Client: My target is a lipoyl-binding domain-containing protein from Chloroflexota: MRVPVEMPRLGYDTEVGKIGNWTAKVGDTVTAGQPIGELETEKATVEFESPAAGTLVEIVHPAGAEVAVGTVIAFVEDGK

My starting antibody Fv is: VH: EVKLEESGGGLVQPGGSMKLSCAASGFDFGFLRMDWVRQSPEKGLEWVAEIQNKAFDYAIHYAESVKGRFTVSRDDSKSSVYLQMNSLRAEDTGIYYCSGPSQFYWGQGTLVTVSA VL: QVVLTQSPGIMSASPGEKVTITCSASSSVTDIYWFQQKPGTSPKLWIYSTSKLASGVPARFRGSGSGTSYSLTISRMEAEDAATYYCQQYGSSSITFGGGTKLEIK

In silico complex, binder last:
């Protein structure tokens, strides 16, 4: 199954997030809860995690992209 | 196989209460954000509520139309999300789906009918 | 909140015709998602991130648009494409759907 990785909500009334960096790449094996990227905020860099164990198969939005909270930014294939 | 399965719908009188359940299988459920979405002929598809995973302190958001009347909860040990509906009104009638993440996966829905 | 207006509400197309369904947003949005629903079934994700086809969606489907104007296009109508199509957008605390377009086969 392709499990979508969502742009997370980091603060009250936040509508968009900005991807600062991807720390995993397409083809990498990842575990559930593993950090796979970083968001830029005004104050700090915040990690976001894989929602599934499997293979990172698609990055939908590259580093530097601003995307709406709750939308898909990547996929992990868990083989189920 | 990935499945979301809603249950608990039925007929209820205005002012009544009902609890819906959604069982998930084939996911690492504890890492998912989950939604409730409902569908009626009059309003079409309408998002109802979301609940975050543990990493985001189980943060909850509701549609304005249900705030104060509906409560979403989850039990990660049972891979389940719930919707407690109180003070039901005729406009709450519809098919209730659980869905996640980003509405990529939907259950079959459970029908809630609010009628005197 | 962002209001999504779909047009037309209902339409018919013969096999092989090009079909275009529109979704207009009351204010600029980043992305539109599209769902297909057939009677007696739940909605299915059809197009995500405006233009990307969900798994198993035929290549005759295309999503496009930006800002406030988005569309779903079928290059050649097939009988199996008859369904209701909904657009959707994400906001920070609110998810909204269009009213749907019922597409029938002639």
């Amino acid at each position: 199954m392709r499990v979508p990785v969502e742009m997370p909500r980091l603060g009250y009334d936040t509508e968009v997030g900005k991807i600062g960096n991807w720390t995993a790449k397409v083809g990498d094996t990842v575990t559930a809860g593993q950090p796979i990227g970083e968001l830029e905020t005004e104050k700090a860099t915040v990690e976001f995690e894989s929602p599934a164990a499997g293979t990172l198969v698609e990055i939908v939005h590259p580093a530097g992209a601003e995307v709406a909270v709750g939308t898909v930014i990547a996929f992990v294939e868990d083989g189920k | 196989e990935v499945k979301l399965e809603e249950s608990g719908g039925g007929l209820v009188q205005p002012g009544g209460s009902m609890k819906l359940s959604c069982a998930a299988s084939g996911f690492d459920f504890g890492f998912l954000r989950m939604d409730w979405v409902r569908q009626s002929p009059e309003k079409g598809l309408e998002w109802v509520a979301e609940i975050q995973n543990k990493a985001f302190d189980y943060a909850i958001h509701y549609a304005e139309s249900v705030k104060g009347r509906f409560t979403v909860s989850r039990d990660d040990s049972k891979s389940s999300v719930y919707l407690q509906m109180n003070s039901l009104r005729a406009e709450d009638t519809g098919i209730y789906y659980c869905s996640g993440p980003s509405q990529f996966y939907w259950g079959q829905g459970t029908l809630v009918t609010v009628s005197a | 909140q962002v209001v999504l207006t779909q047009s037309p509400g209902i339409m018919s197309a013969s096999p092989g015709e090009k079909v275009t369904i529109t979704c207009s947003a009351s204010s600029s949005v980043t992305d539109i998602y599209w769902f297909q629903q057939k009677p007696g079934t739940s909605p299915k994700l059809w197009i995500y991130s405006t233009s990307k086809l969900a798994s198993g969606v035929p290549a005759r489907f295309r999503g496009s648009g930006s800002g406030t104007s988005y569309s779903l296009t079928i290059s050649r109508m097939e009988a199996e494409d008859a369904a209701t199509y909904y657009c959707q957008q994400y906001g920070s605390s609110s998810i909204t759907f269009g009213g749907g377009t019922k597409l029938e086969i002639k």

How does it sit?

Consultant: Structures and outcomes here are computed, with each effect coming from a comparison of predicted interfaces. Numbering is sequential along each chain; antibody residues are labelled heavy or light, and the rest are the target's.

Heavy R33 and heavy E50 form salt bridges with E6 and R9. The heavy CDR-H3 loop lies across P4, E6, V72 and F75, while light-chain tyrosines cover V60 and G70 to V72. This design is our initial template.

Client: Is the mutant with heavy F27L and light S49G a predicted improvement or regression?

Consultant: A regression. Heavy F27 rests against M1, which leucine no longer holds, and light G49 gives up a faint touch near V60. Both smaller side chains probably leave gaps.

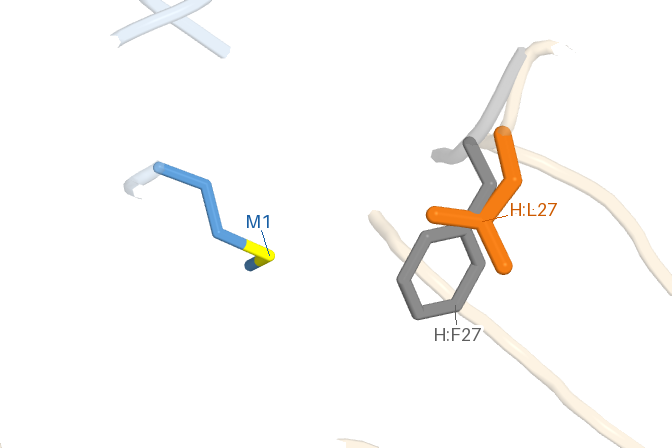
Heavy F27L beside M1, with the old side chain gray, the new one orange and target residues blue. Throughout, dashed lines are the polar contacts of just the one model drawn; the description keeps to bonds found in a majority of the models.

Client: Does predicted binding rise with heavy P101K and light Y33S?

Consultant: No, it falls sharply. Heavy P101 sits on P4 and E6, and light Y33 covers T71 and V72, hydrogen-bonding to the latter's backbone. The mutant has no reliable pose, so blame cannot be assigned.

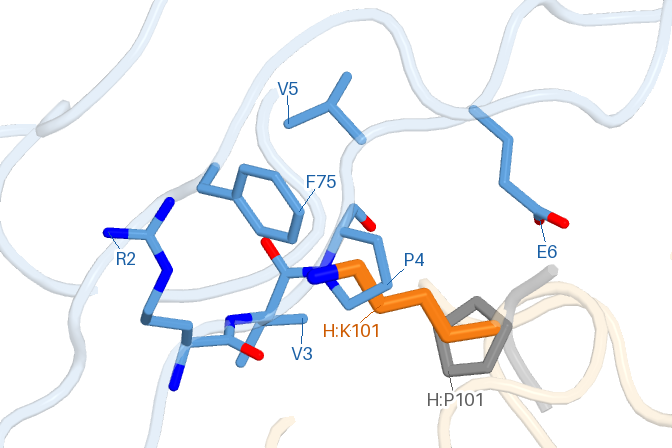
Heavy P101K overlaid on the template's pose, near P4, E6 and F75.

Client: Does predicted binding go down with light Y90I and light G91K?

Consultant: Yes. Light Y90 spans G70 and T71, whereas isoleucine keeps only G70, and light K91 merely grazes A68. Neighboring light-chain tyrosines also lose packing, which may contribute.

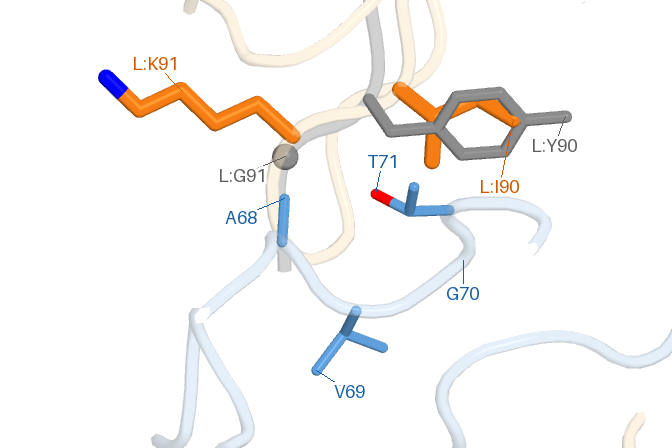
Light Y90I and light G91K beside A68 to T71.

Client: Are heavy G26A and heavy F56W predicted to help or hurt?

Consultant: They help, and this mutant becomes the template. Heavy F56 in CDR-H2 contacts only P8; tryptophan's larger ring also reaches hydrophobic L10, V46 and F48. That is the likely gain, though not isolated, since heavy position 26 stays at the fringe.

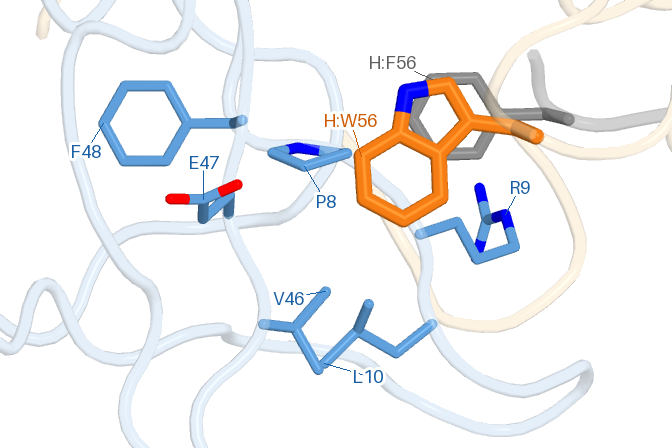
Heavy F56W among P8, L10, V46 and F48.

Client: Does modelled binding rise after heavy R33K and heavy Y105F?

Consultant: Yes, and both replacements join the template. Heavy K33 preserves the salt bridge to E6. Heavy F105, lacking the hydroxyl, trades a hydrogen bond to the R2 backbone for packing on P4, while keeping M1. That nonpolar surface may suit it.

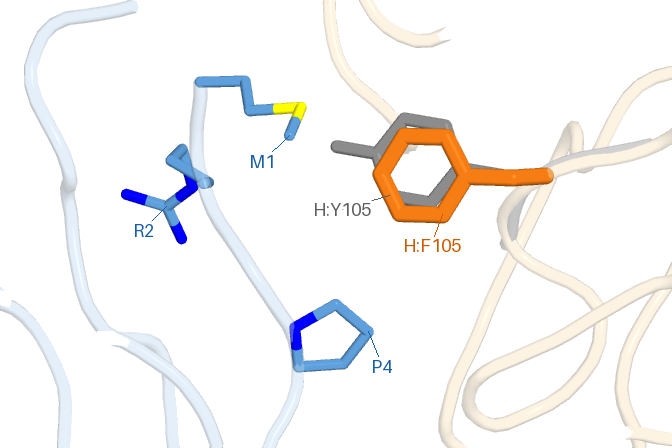
Heavy Y105F beside M1, R2 and P4.

Client: Is binding expected to drop with heavy A55P and light Y90D?

Consultant: Yes, steeply. Heavy P55 gains contact with E49, but light D90 loses T71 and puts a negative charge near E6. Repulsion is a plausible cause, although proline could also strain its loop.

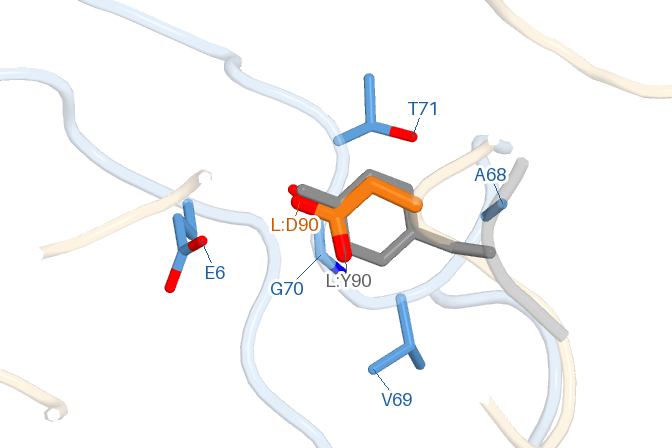
Light Y90D near E6, G70 and T71.

Client: Is the mutant with heavy F31T and heavy N53Y predicted to be better or worse?

Consultant: Worse. Heavy T31 gains a hydrogen bond to the P51 backbone but abandons the ring's packing on A32 and G33. Heavy Y53 loses asparagine's hydrogen bond to E49, and nearby heavy D28 lets go of A32 and A53.

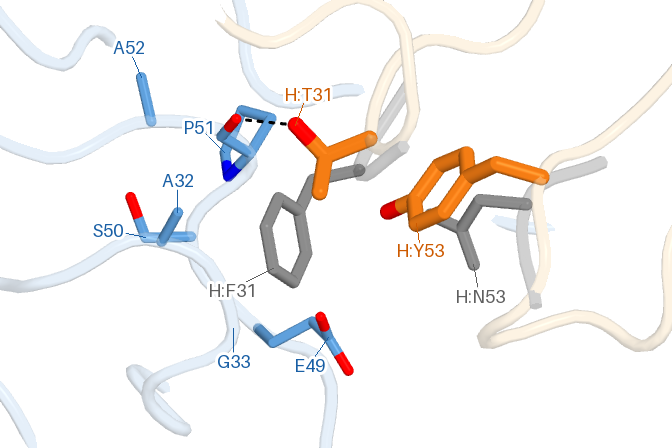
Heavy F31T and heavy N53Y near A32, G33, E49 and P51.

Client: Do heavy S102H and light Y90R raise predicted binding?

Consultant: No, it falls a long way, even though light R90 forms a salt bridge with E6. Heavy S102 hydrogen-bonds through its backbone to E6 and also bonds to the G70 backbone. Histidine bonds to E6 but loses that arrangement, perhaps through crowding.

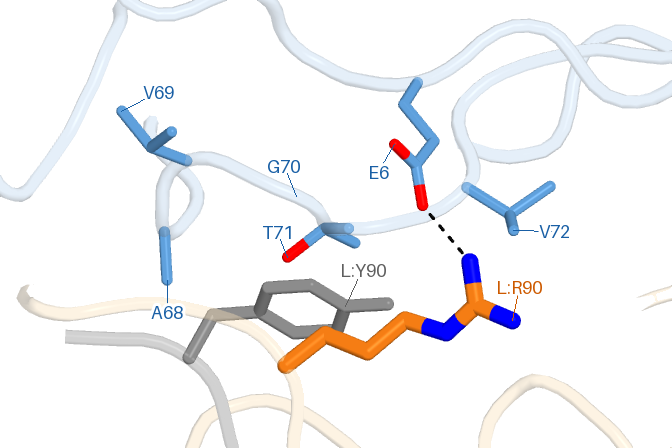
Light Y90R near E6, G70 and T71.

Client: Does computed binding decline with heavy L32W and light D31Y?

Consultant: Yes, greatly. Both original residues hardly meet the target. Heavy W32 reaches V3 and the P51 backbone, and light Y31 reaches H61 and V67. However, heavy F27 slips off M1 and heavy P101 off P4, suggesting that the bulk displaces established contacts.

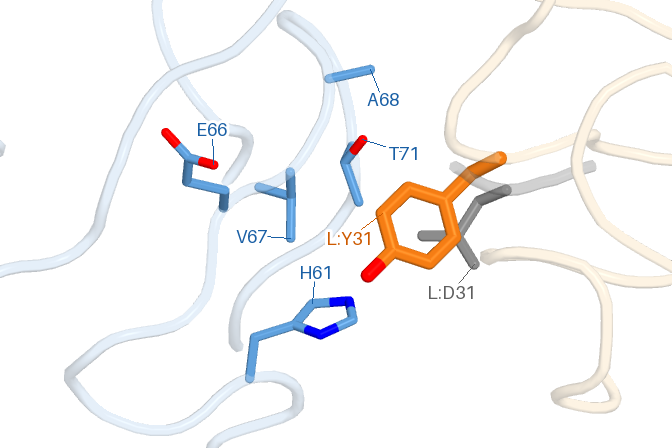
Light D31Y beside the target's H61 and V67.

Client: Are heavy W56F and heavy F105Y a predicted step forward or back?

Consultant: Back. Heavy F56 loses L10, V46, F48 and tryptophan's hydrogen bond to E49. Heavy Y105 regains the R2 backbone but loses P4. This supports the template's pair without separating their contributions.

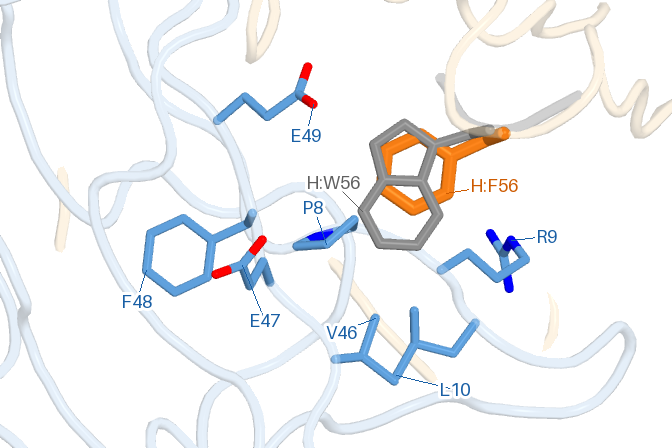
Heavy W56F near P8, L10, V46, F48 and E49.

Client: Does predicted binding rise with light S49M and light Y90F?

Consultant: No, it stays flat, so the template stands. Light M49 turns faint touches on V60, H61 and V72 into packing, with no evident net benefit. Light F90 still covers G70 and T71, so the hydroxyl looks dispensable.

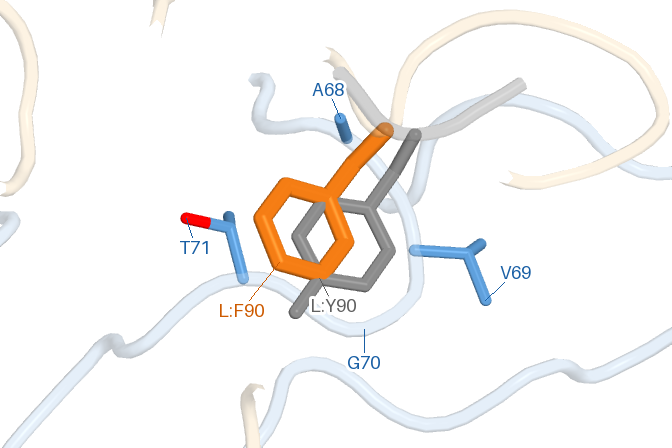
Light Y90F beside G70 and T71.

Client: Do heavy F105L and light K52P lower modelled binding?

Consultant: Yes. Heavy L105 loses P4 and scarcely reaches M1, while light P52 gives up lysine's contact with V60. Either loss of nonpolar contact could be responsible.

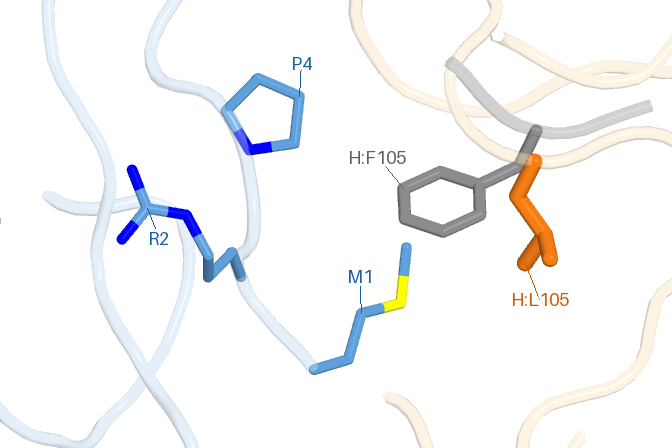
Heavy F105L near M1, R2 and P4.

Client: Are light D31M and light Y90S a predicted gain or loss?

Consultant: Neither; they perform on par and are not kept. Light S90 swaps the ring's packing for a hydrogen bond to the V69 backbone. Light M31 moves from grazing H61 to covering T71, possibly compensating.

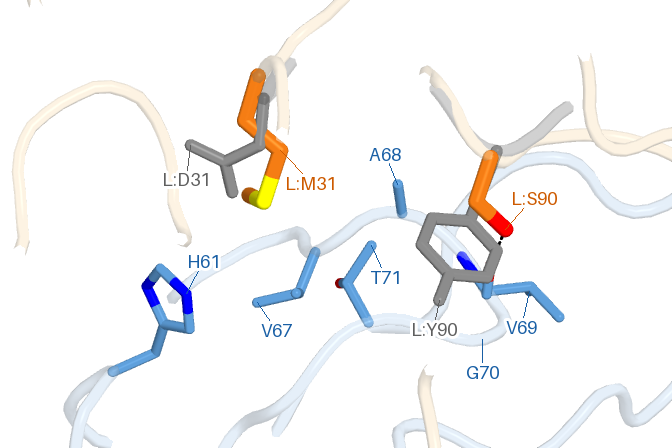
Light Y90S and light D31M near V69, G70 and T71.

Client: Is binding expected to rise with heavy D28T and heavy F104K?

Consultant: No, it plunges. Heavy T28 keeps A32 but loses A52 and the hydrogen bond to the A53 backbone. Heavy K104 keeps P4 but loses V72 and F75, and its charge probably sits badly by that hydrophobic patch.

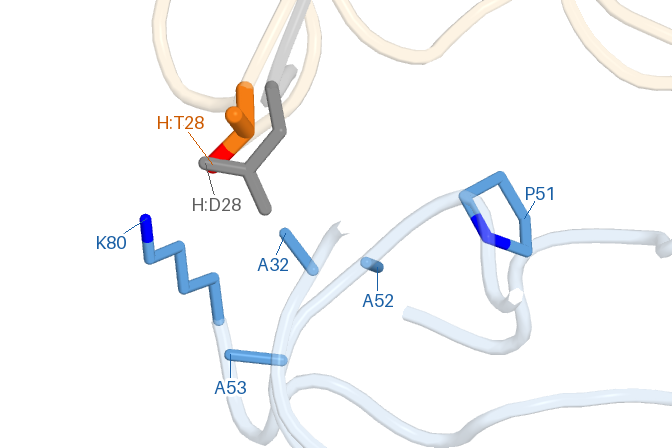
Heavy D28T near A32, A52 and A53.

Client: Does predicted binding go down with heavy L32G and heavy K33D?

Consultant: Yes, drastically, and no dependable pose emerges. Aspartate would turn the salt bridge with E6 into a meeting of like charges. Heavy L32 only brushes P51, but glycine might loosen CDR-H1.

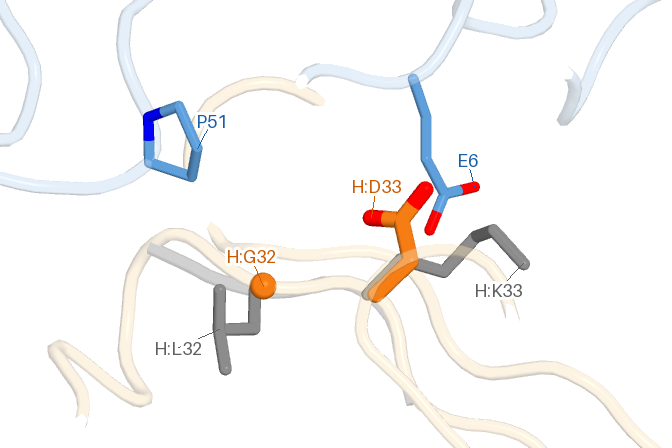
Heavy K33D and heavy L32G overlaid on the template's pose, near E6 and P51.

Client: Is the mutant with heavy F104V and light Y90K a predicted improvement or regression?

Consultant: An improvement, so it becomes the template. Heavy V104 keeps only P4 and light K90 only G70, while heavy S102 regains a hydrogen bond to E6 and heavy F105 reaches V3. The contacts don't fully explain the gain. Valine stays nonpolar, and lysine may suit the vicinity of E6, though it shows no salt bridge.

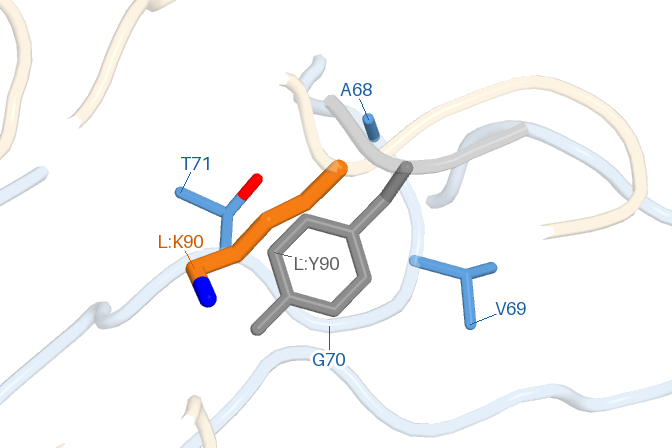
Light Y90K beside A68 to T71.

Client: Which design is best overall?

Consultant: That one, with a confidently modelled interface and far better predicted binding than the start. It carries heavy G26A, R33K, F56W, F104V and Y105F, plus light Y90K: VH: EVKLEESGGGLVQPGGSMKLSCAASAFDFGFLKMDWVRQSPEKGLEWVAEIQNKAWDYAIHYAESVKGRFTVSRDDSKSSVYLQMNSLRAEDTGIYYCSGPSQVFWGQGTLVTVSA VL: QVVLTQSPGIMSASPGEKVTITCSASSSVTDIYWFQQKPGTSPKLWIYSTSKLASGVPARFRGSGSGTSYSLTISRMEAEDAATYYCQQKGSSSITFGGGTKLEIK

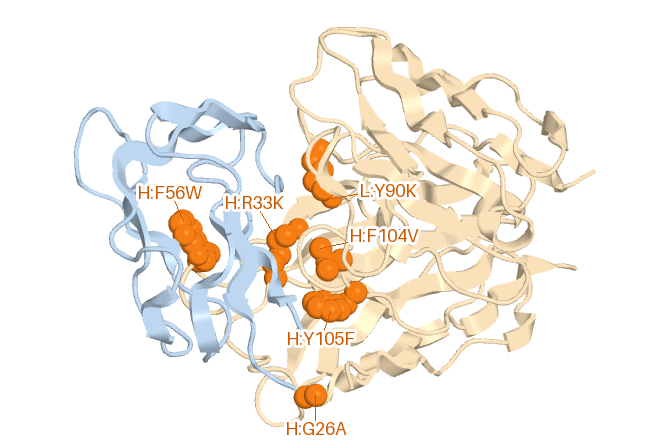
The final complex, target pale blue and antibody pale orange, with changed side chains as orange spheres.

Client: What does this target want from a binder?

Consultant: The replacements come in pairs, so individual credit is inferred. The predictions favor tryptophan at heavy 56 over P8, L10, V46 and F48, and phenylalanines at heavy 27 and 105 against M1 and at heavy 31 against P51. Around E6, they favor a positive heavy 33 with compact heavy P101 and heavy S102.

They also favor keeping the polar partners heavy D28, heavy E50 and heavy N53, along with light Y33 on V72. Heavy 104 can be small if nonpolar, and light 90 needs no ring, with lysine in the best design.

They disfavor acidic side chains near E6, charge at heavy 104, and added bulk at heavy 32, heavy 102 or light 31. Extra contacts alone do not ensure better predicted binding, especially when existing ones are lost.